Engineer: How does a small helical binder grip a surface that mixes greasy side chains, exposed loop backbone and positively charged arginines? That is the problem at this site on the beta subunit of biphenyl dioxygenase from Pseudomonadota.

The target sequence is: MNASVIEHVAAMPVDLDPAKCQAVLNFLVREARLADESRWDEWEALLEDDMLYWVPGGGPNPDPDTTLSILADHRARLGNRIAQLKTGRRLSQQPVSPMRRLLSNIEMEAISDTETRAYANFALYEYRVQSTHQIVLWAGRYEYRLRARADGSLGMFYKRVDLLNAAGPLPSMAFLI

The starting minibinder, 63 residues long, is: SEEEEKEKTIDELYDFFKKNASPDDFAHLKGMLRLARKALRAGQGVQPALDVLMQLAVDTANQ

Co-folded model of the target and the binder:
């Protein structure tokens, strides 16, 4: 195969080595699986102390401090939200909806030697076992920001969820997307 | 009007959270409600954010 063709077709970031790319992919898959299965203790263990969980509103130039968000939780409030999910006092979560998150179009780039940004398109299928017994689709794009920990694992300090229908009507949102 | 109804909802949520939320939570919720009113007056869709806040109010009332 011609080397110049490879350069024109392969648009991979040159600042990430393959092992780091694989670690980031493994993180994304695990984060999605934990959320799918409502394994909130394990999901919360992924979080860094400076976490922001952000679901922007549908307006232009969103900013978690100056524009309306659907959700914009730093670590303490995110912890409170997870605690509420675990207690079962949110009746719209009982029984817990089975979910499947399909991730695609994954992109990665270094922020620094120890921090990595990743993007993924998502399709989230939610079975509303507690109400309509219908499968509801949520779709959009995730942005993750991940930090290398001293033990070699990755921690998440940022998750942004851009919903396709952020400006329009949404189904009731009784979970973390 | 629909806008007037949403303004009233924002006012009711403010009063509810002022009375019932912890001081740290209320500081954040006050900011979110201010942004919701700003967005509403600018003609932006606010209902998804209001729905989340209304669910939080229900959860808080049930504690």
């Amino acid at each position: 195969m011609n080397a110049s063709v490879i350069e024109h077709v392969a648009a991979m970031p040159v600042d990430l080595d393959p092992a780091k790319c694989q670690a980031v992919l493994n993180f994304l898959v695990r984060e999605a699986r934990l959320a799918d299965e409502s394994r909130w203790d394990e999901w919360e263990a992924l979080l860094e102390d400076d976490m922001l969980y952000w679901v922007p509103g549908g307006g232009p130039n969103p900013d978690p401090d100056t524009t309306l968000s659907i959700l914009a939780d730093h670590r303490a409030r995110l912890g409170n939200r997870i605690a509420q999910l675990k207690t079962g006092r949110r009746l719209s979560q009982q029984p817990v909806s089975p979910m499947r998150r399909l991730l695609s179009n994954i992109e990665m780039e270094a922020i620094s030697d120890t921090e990595t940004r990743a993007y993924a398109n998502f399709a989230l299928y939610e079975y509303r076992v507690q109400s309509t017994h219908q499968i509801v689709l949520w779709a959009g794009r995730y942005e993750y920001r991940l930090r290398a920990r001293a033990d070699g694992s990755l921690g998440m300090f940022y998750k942004r969820v851009d919903l396709l229908n952020a400006a329009g009507p949404l189904p009731s949102m009784a979970f973390l997307i | 009007s629909e806008e007037e109804e949403k303004e009233k909802t924002i006012d009711e949520l403010y009063d509810f959270f002022k009375k019932n939320a912890s001081p740290d939570d209320f500081a954040h919720l006050k900011g979110m409600l201010r942004l919701a009113r700003k967005a509403l007056r600018a003609g932006q869709g606010v209902q998804p954010a209001l729905d989340v806040l209304m669910q939080l109010a229900v959860d808080t009332a049930n504690q």

Analyst: Each kind of surface has its own chemistry: hydrocarbon favors burial, while backbone and charged groups need partners to replace any water they lose. All structures and binding effects here are computed, and none is measured. Each variant is built on and compared with the baseline, the best design so far.

Engineer: What does Asn62Gln do, at the end of the binder's third helix?

Analyst: Predicted affinity is essentially unchanged. Asn62 grazes target Arg89, and the longer glutamine grazes Arg90 as well, but neither amide makes a firm contact. The starting design remains the baseline.

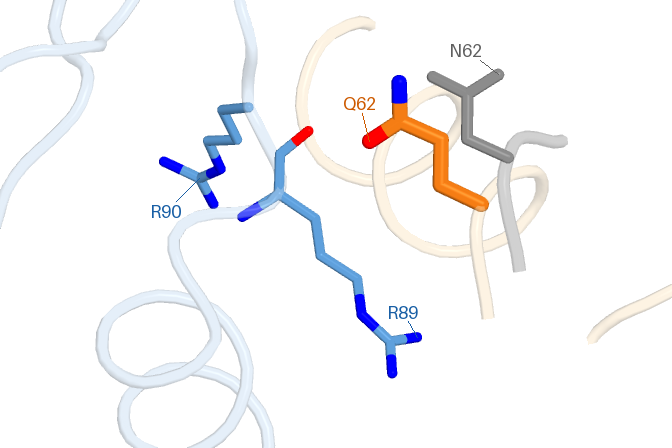
Asn62Gln, with the old side chain in gray, the new one in orange, and target Arg89 and Arg90 in blue. Dashes in these pictures mark polar contacts in a single prediction; the discussion ignores those that don't recur across predictions.

Engineer: And Gln55Arg, in the same helix?

Analyst: It ranks worse and is dropped. Gln55 brushes target Arg90 and Ser92, whereas arginine hydrogen-bonds to the backbone of target Met173. Bringing a positive charge near Arg90 may cost more than that bond returns.

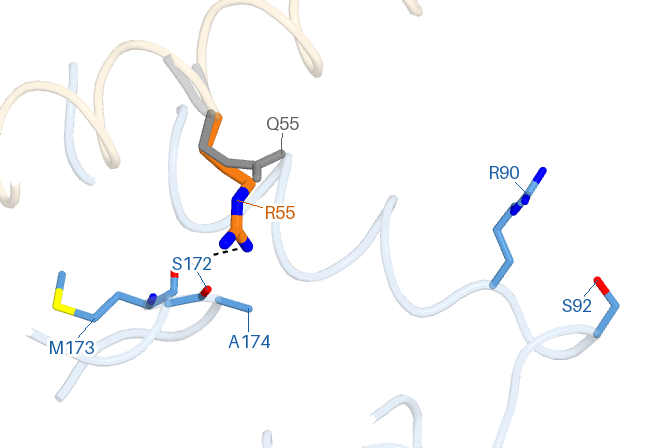
Gln55Arg with target Arg90, Ser92 and Met173.

Engineer: What about Met54Ser, next door?

Analyst: The ranking hardly moves, so methionine stays. Neither side chain keeps steady contact with the target, which probably explains the indifference. Binder Asp59 stops packing against target Arg90, at no evident cost.

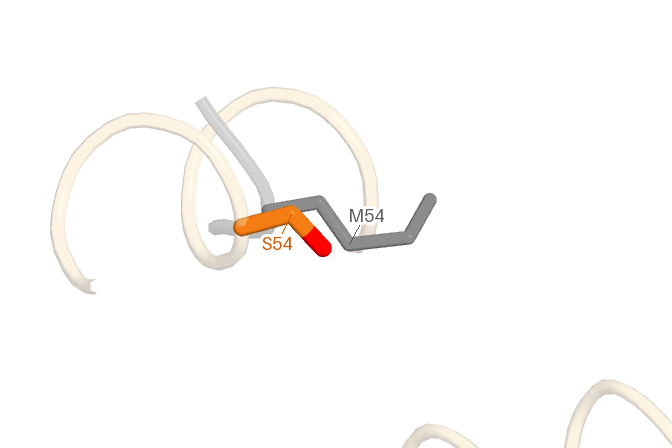
Met54Ser, with no target residue close enough to be drawn.

Engineer: How does Gly45Tyr fare, in the loop between the second and third helices?

Analyst: Predicted affinity rises sharply, and this becomes the baseline. Glycine only skims target Leu68 and Ala167, while tyrosine lies against the target loop at Ala167, Gly168 and Pro169. Aromatic rings sit well on proline and on the open backbone of glycine, so added buried surface is a likely reason. Elsewhere, binder Asp25 gains a salt bridge to target Arg77, and binder Asp59 loses its packing against target Arg90.

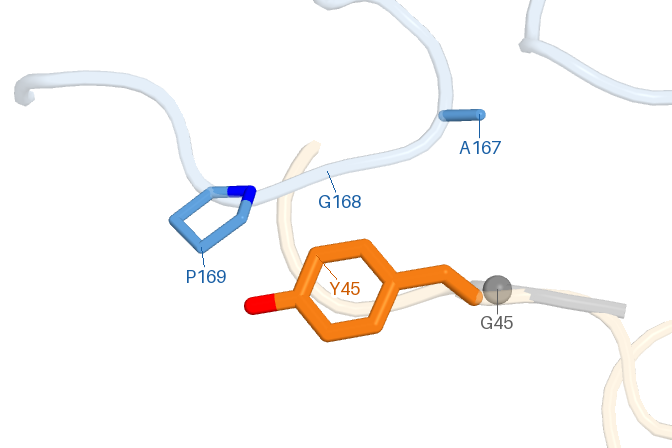
Gly45Tyr beside target Ala167, Gly168 and Pro169.

Engineer: What happens with Asp25Arg, in the second helix?

Analyst: It is predicted to weaken binding greatly, so aspartate stays. The salt bridge to target Arg77 disappears, and the new arginine only brushes target Asn80 and Gln84. Binder Asp59 also loses its packing against Gln84. Reversing the charge plausibly turns attraction to Arg77 into repulsion.

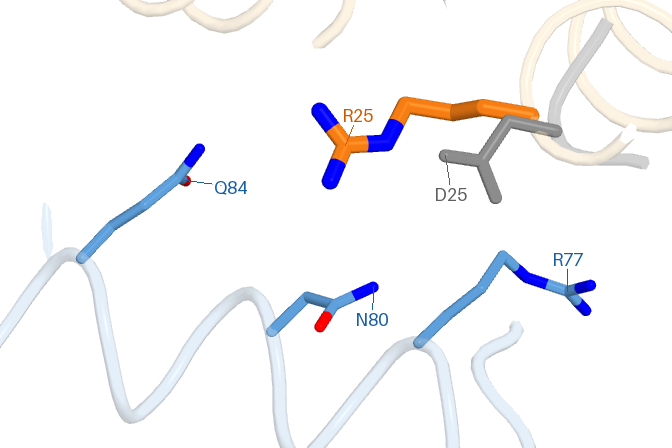
Asp25Arg with target Arg77, Asn80 and Gln84.

Engineer: And Asp59Leu, in the third helix?

Analyst: That variant ranks far worse and is set aside. Asp59 rests against target Gln84 and forms a salt bridge with target Arg90; leucine manages only a glancing contact with Gln84. Binder Gln55 also trades packing against Arg90 for a hydrogen bond to the backbone of target Met173. Hydrocarbon seems a poor match for this polar, positive patch.

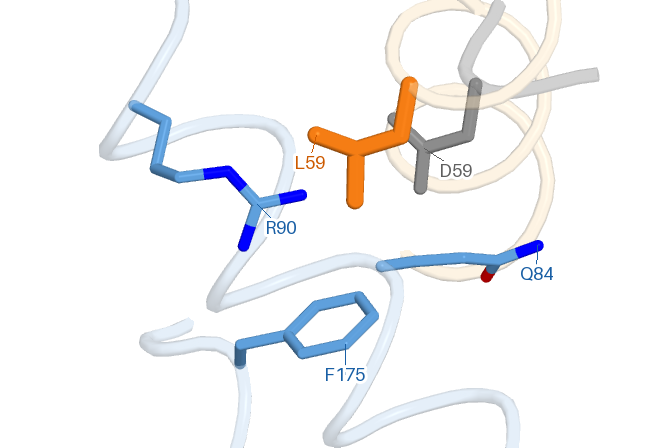
Asp59Leu with target Gln84, Arg90 and Phe175.

Engineer: What does Ala49Ile do, near the start of that helix?

Analyst: Predicted affinity falls steeply, and alanine is kept. Its methyl group sits against target Leu68, whereas with isoleucine the binder cannot be placed reliably. There are no new contacts to interpret, though the space may simply be too tight for a branched side chain.

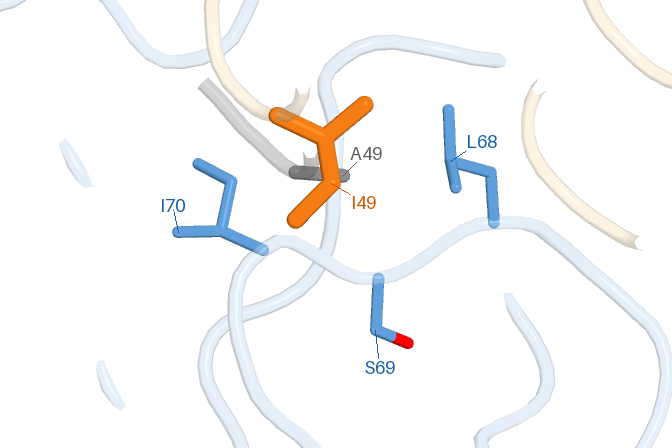
Ala49Ile near target Leu68, Ser69 and Ile70.

Engineer: How about Leu35Asn, in the second helix?

Analyst: It outperforms the baseline in silico by a wide margin and is carried forward with Tyr45. Leucine lies against target Thr66, Thr67 and Leu68. Asparagine still touches the threonines and adds hydrogen bonds to the backbone of target Asp65 and Thr67. Its amide probably satisfies polar groups that leucine can only cover.

The rest of the helix may contribute too. Binder His28 gains a hydrogen bond to the backbone of target Ala72, and binder Leu29 and Met32 settle against target Arg77 and Leu71, respectively, while binder Ala36 leaves Leu68.

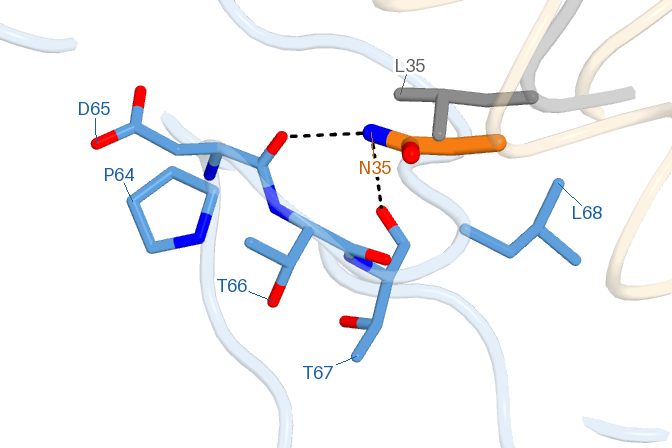
Leu35Asn along the target loop from Pro64 to Leu68.

Engineer: What follows from Pro48Gln, early in the third helix?

Analyst: It ranks far worse, so proline remains. Pro48 nestles against target Ile70 and Leu170, and the glutamine variant has no trustworthy binding arrangement. A compact nonpolar ring likely suits those hydrophobic residues better than a flexible amide, and it may also help shape the start of the helix.

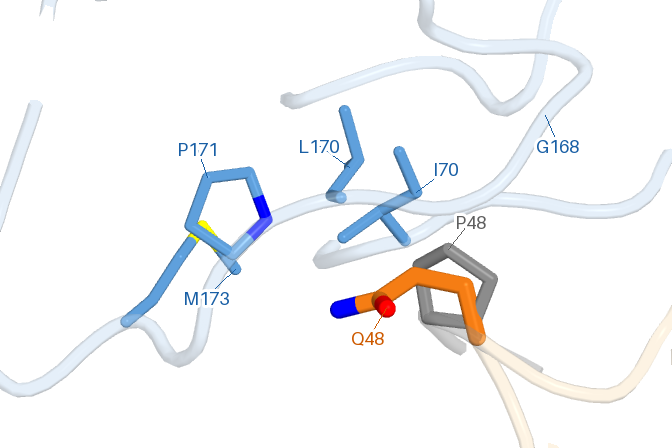
Pro48Gln among target residues including Ile70 and Leu170.

Engineer: Back at binder position 59, what does Asp59Glu do?

Analyst: Predicted affinity holds about level, and the baseline keeps aspartate. Glutamate preserves the packing against target Gln84 but lacks the salt bridge to target Arg90. Losing that bridge is therefore unlikely to explain the leucine result alone. What matters may be the Gln84 contact, or an acidic group in positive surroundings.

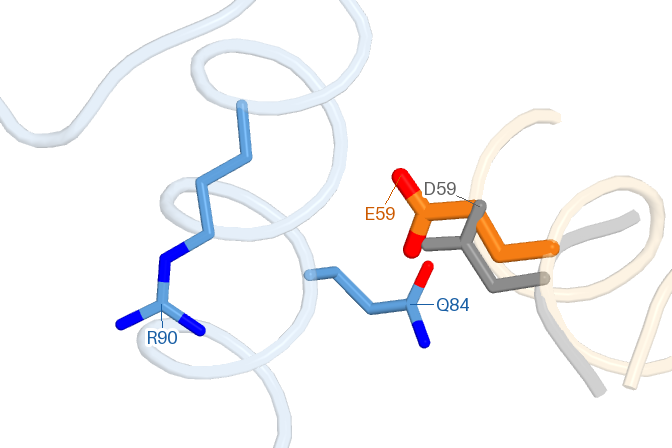
Asp59Glu with target Gln84 and Arg90.

Engineer: And Leu56Asp, one helical turn earlier?

Analyst: This mutation is predicted to strengthen binding, and it joins the baseline. Leucine makes only marginal contact with target Arg77, while aspartate forms salt bridges with target Arg77 and Arg81. Binder Met32 also gains contact with target Ala72. Charge pairing is the likely source of the gain.

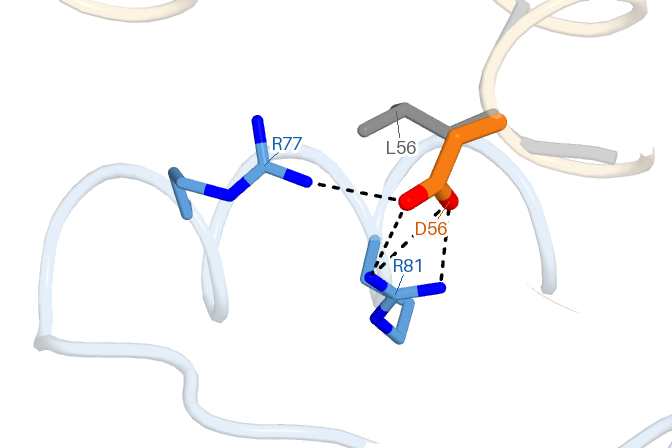
Leu56Asp with target Arg77 and Arg81.

Engineer: What about Gln44Arg, in the binder's loop?

Analyst: It ranks about the same and is not adopted. Glutamine skims target Gly58, Gly59 and Leu68; arginine skims the same glycines and target Pro60. Neither appears engaged enough to matter.

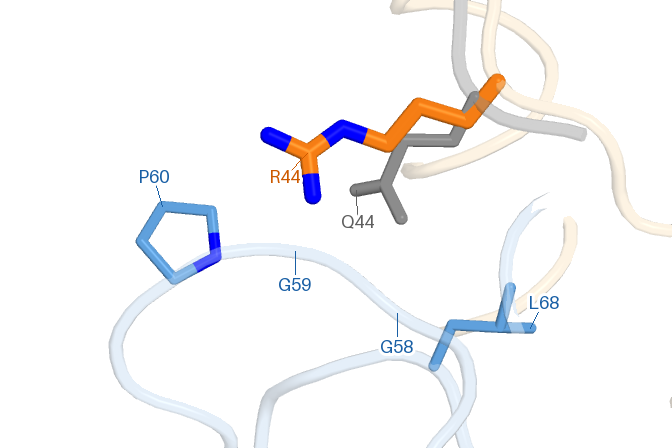
Gln44Arg near target Gly58, Gly59, Pro60 and Leu68.

Engineer: How does Val52Leu do, in the third helix?

Analyst: It roughly ties with the baseline in silico, so valine stays. Valine contacts target Leu71, and leucine extends that to target Ile70 and Met173. Binder Gln55 also gains hydrogen bonds to target Arg90 and the Met173 backbone. The contacts do not explain why these additions bring no benefit.

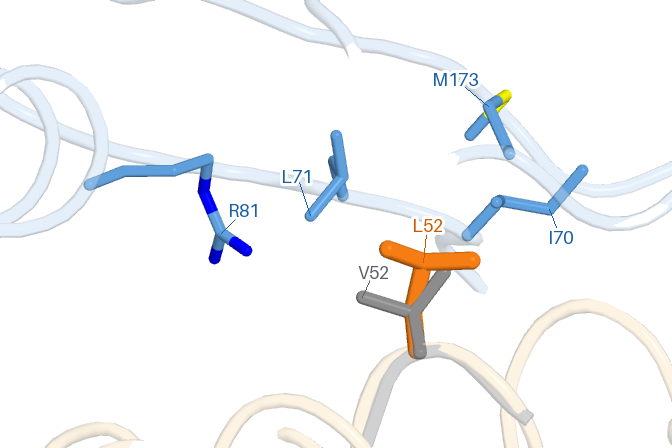
Val52Leu with target Ile70, Leu71, Arg81 and Met173.

Engineer: And Met32Gln, in the second helix?

Analyst: Predicted binding is much the same, and methionine is retained. It lies across target Ser69, Leu71 and Ala72, whereas glutamine hydrogen-bonds to the backbone of target Pro64. The polar bond may roughly offset the lost packing.

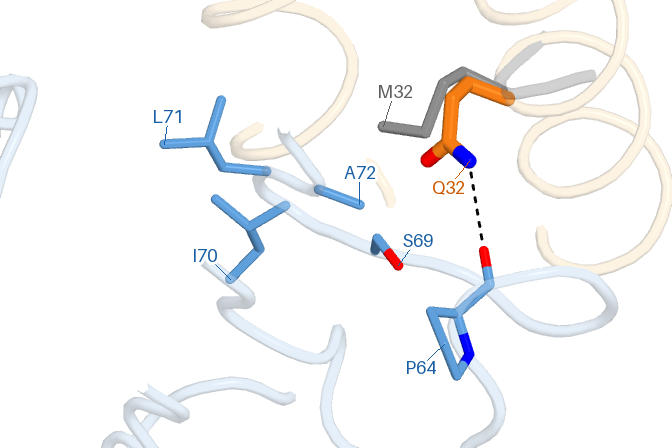
Met32Gln with target Pro64, Ser69, Leu71 and Ala72.

Engineer: What does Gln63Leu do, at the binder's C-terminus?

Analyst: The ranking stays about level, leaving the baseline as it is. Both side chains merely brush target Gln84, so the added hydrocarbon probably finds little to bury.

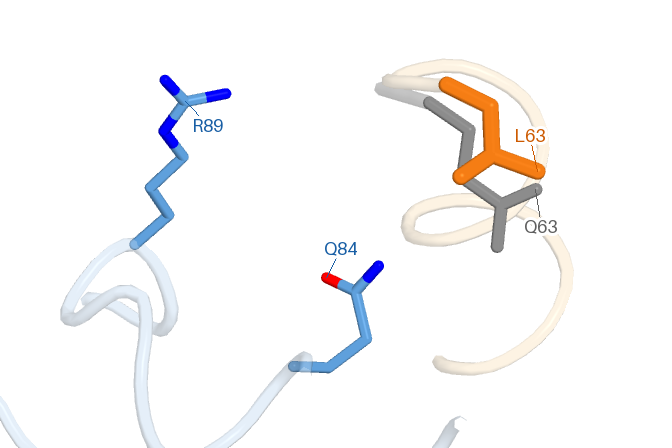
Gln63Leu near target Gln84 and Arg89.

Engineer: What about Ala39Ile, in the second helix?

Analyst: It underperforms heavily in silico and is dropped. Both residues touch target Leu68, and binder Met32 loses its contact with target Ala72. Those contacts hardly account for so large a fall, but the extra bulk may push the helix away from the target loop.

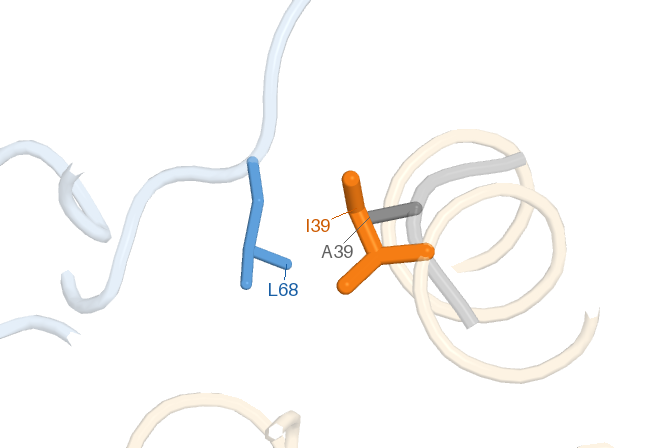
Ala39Ile beside target Leu68.

Engineer: And Gln63Ser, back at the terminus?

Analyst: Predicted affinity shows no real change, so glutamine stays. Its faint contact with target Gln84 goes, and serine makes no lasting contact of its own. Together with the leucine variant, this suggests that the position contributes little.

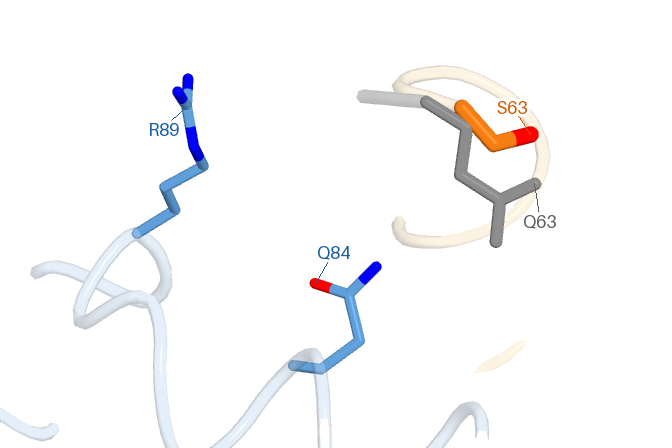
Gln63Ser near target Gln84 and Arg89.

Engineer: How does Leu29Asp fare, in the second helix?

Analyst: It ranks alongside the baseline and is not carried forward. Leucine's packing against target Arg77 gives way to a salt bridge, while binder His28 loses its hydrogen bond to the backbone of target Ala72. These changes may cancel, or Arg77, already paired with binder Asp25 and Asp56, may gain little from another acid.

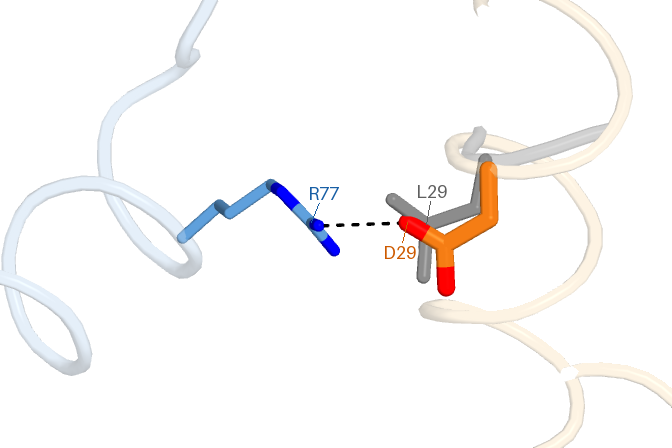
Leu29Asp beside target Arg77.

Engineer: Which design is best overall?

Analyst: Gly45Tyr/Leu35Asn/Leu56Asp, which ranks far better than the start and has a confidently predicted interface.

Its sequence is: SEEEEKEKTIDELYDFFKKNASPDDFAHLKGMLRNARKALRAGQYVQPALDVLMQDAVDTANQ

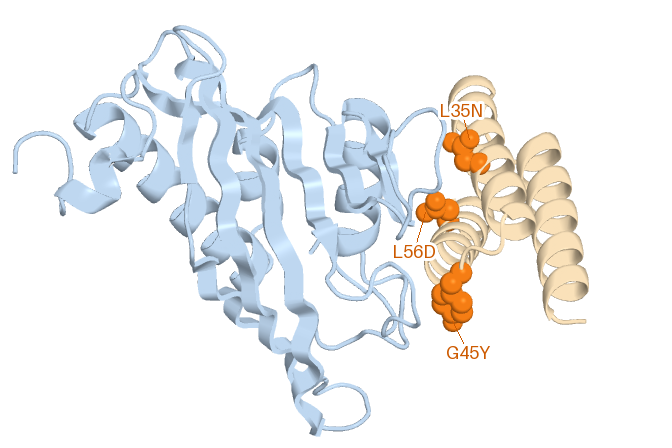
The whole final complex, with the target in pale blue, the binder in pale orange, and side chains that differ from the start as orange spheres.

Engineer: So what does this target want from a binder?

Analyst: The predictions favor matching each patch separately. Against the target's loops, they favor an aromatic ring at binder position 45 to cover Ala167 through Pro169, and a short amide at position 35 to bond with the backbone of Asp65 and Thr67. Around target Leu68, Ile70 and Leu170, they favor compact nonpolar residues: binder Ala39, Ala49 and Pro48. Facing target Arg77, Arg81 and Arg90, they favor acids at binder positions 25, 56 and 59, with either aspartate or glutamate at 59.

Binder positions 29, 32 and 52 contact the target but tolerate the alternatives tried, while mutations at the peripheral positions 44, 54, 62 and 63 make little difference. The predictions argue against arginine at 25 or 55, leucine at 56 or 59, isoleucine's bulk at 39 or 49, and glutamine in place of the proline at 48.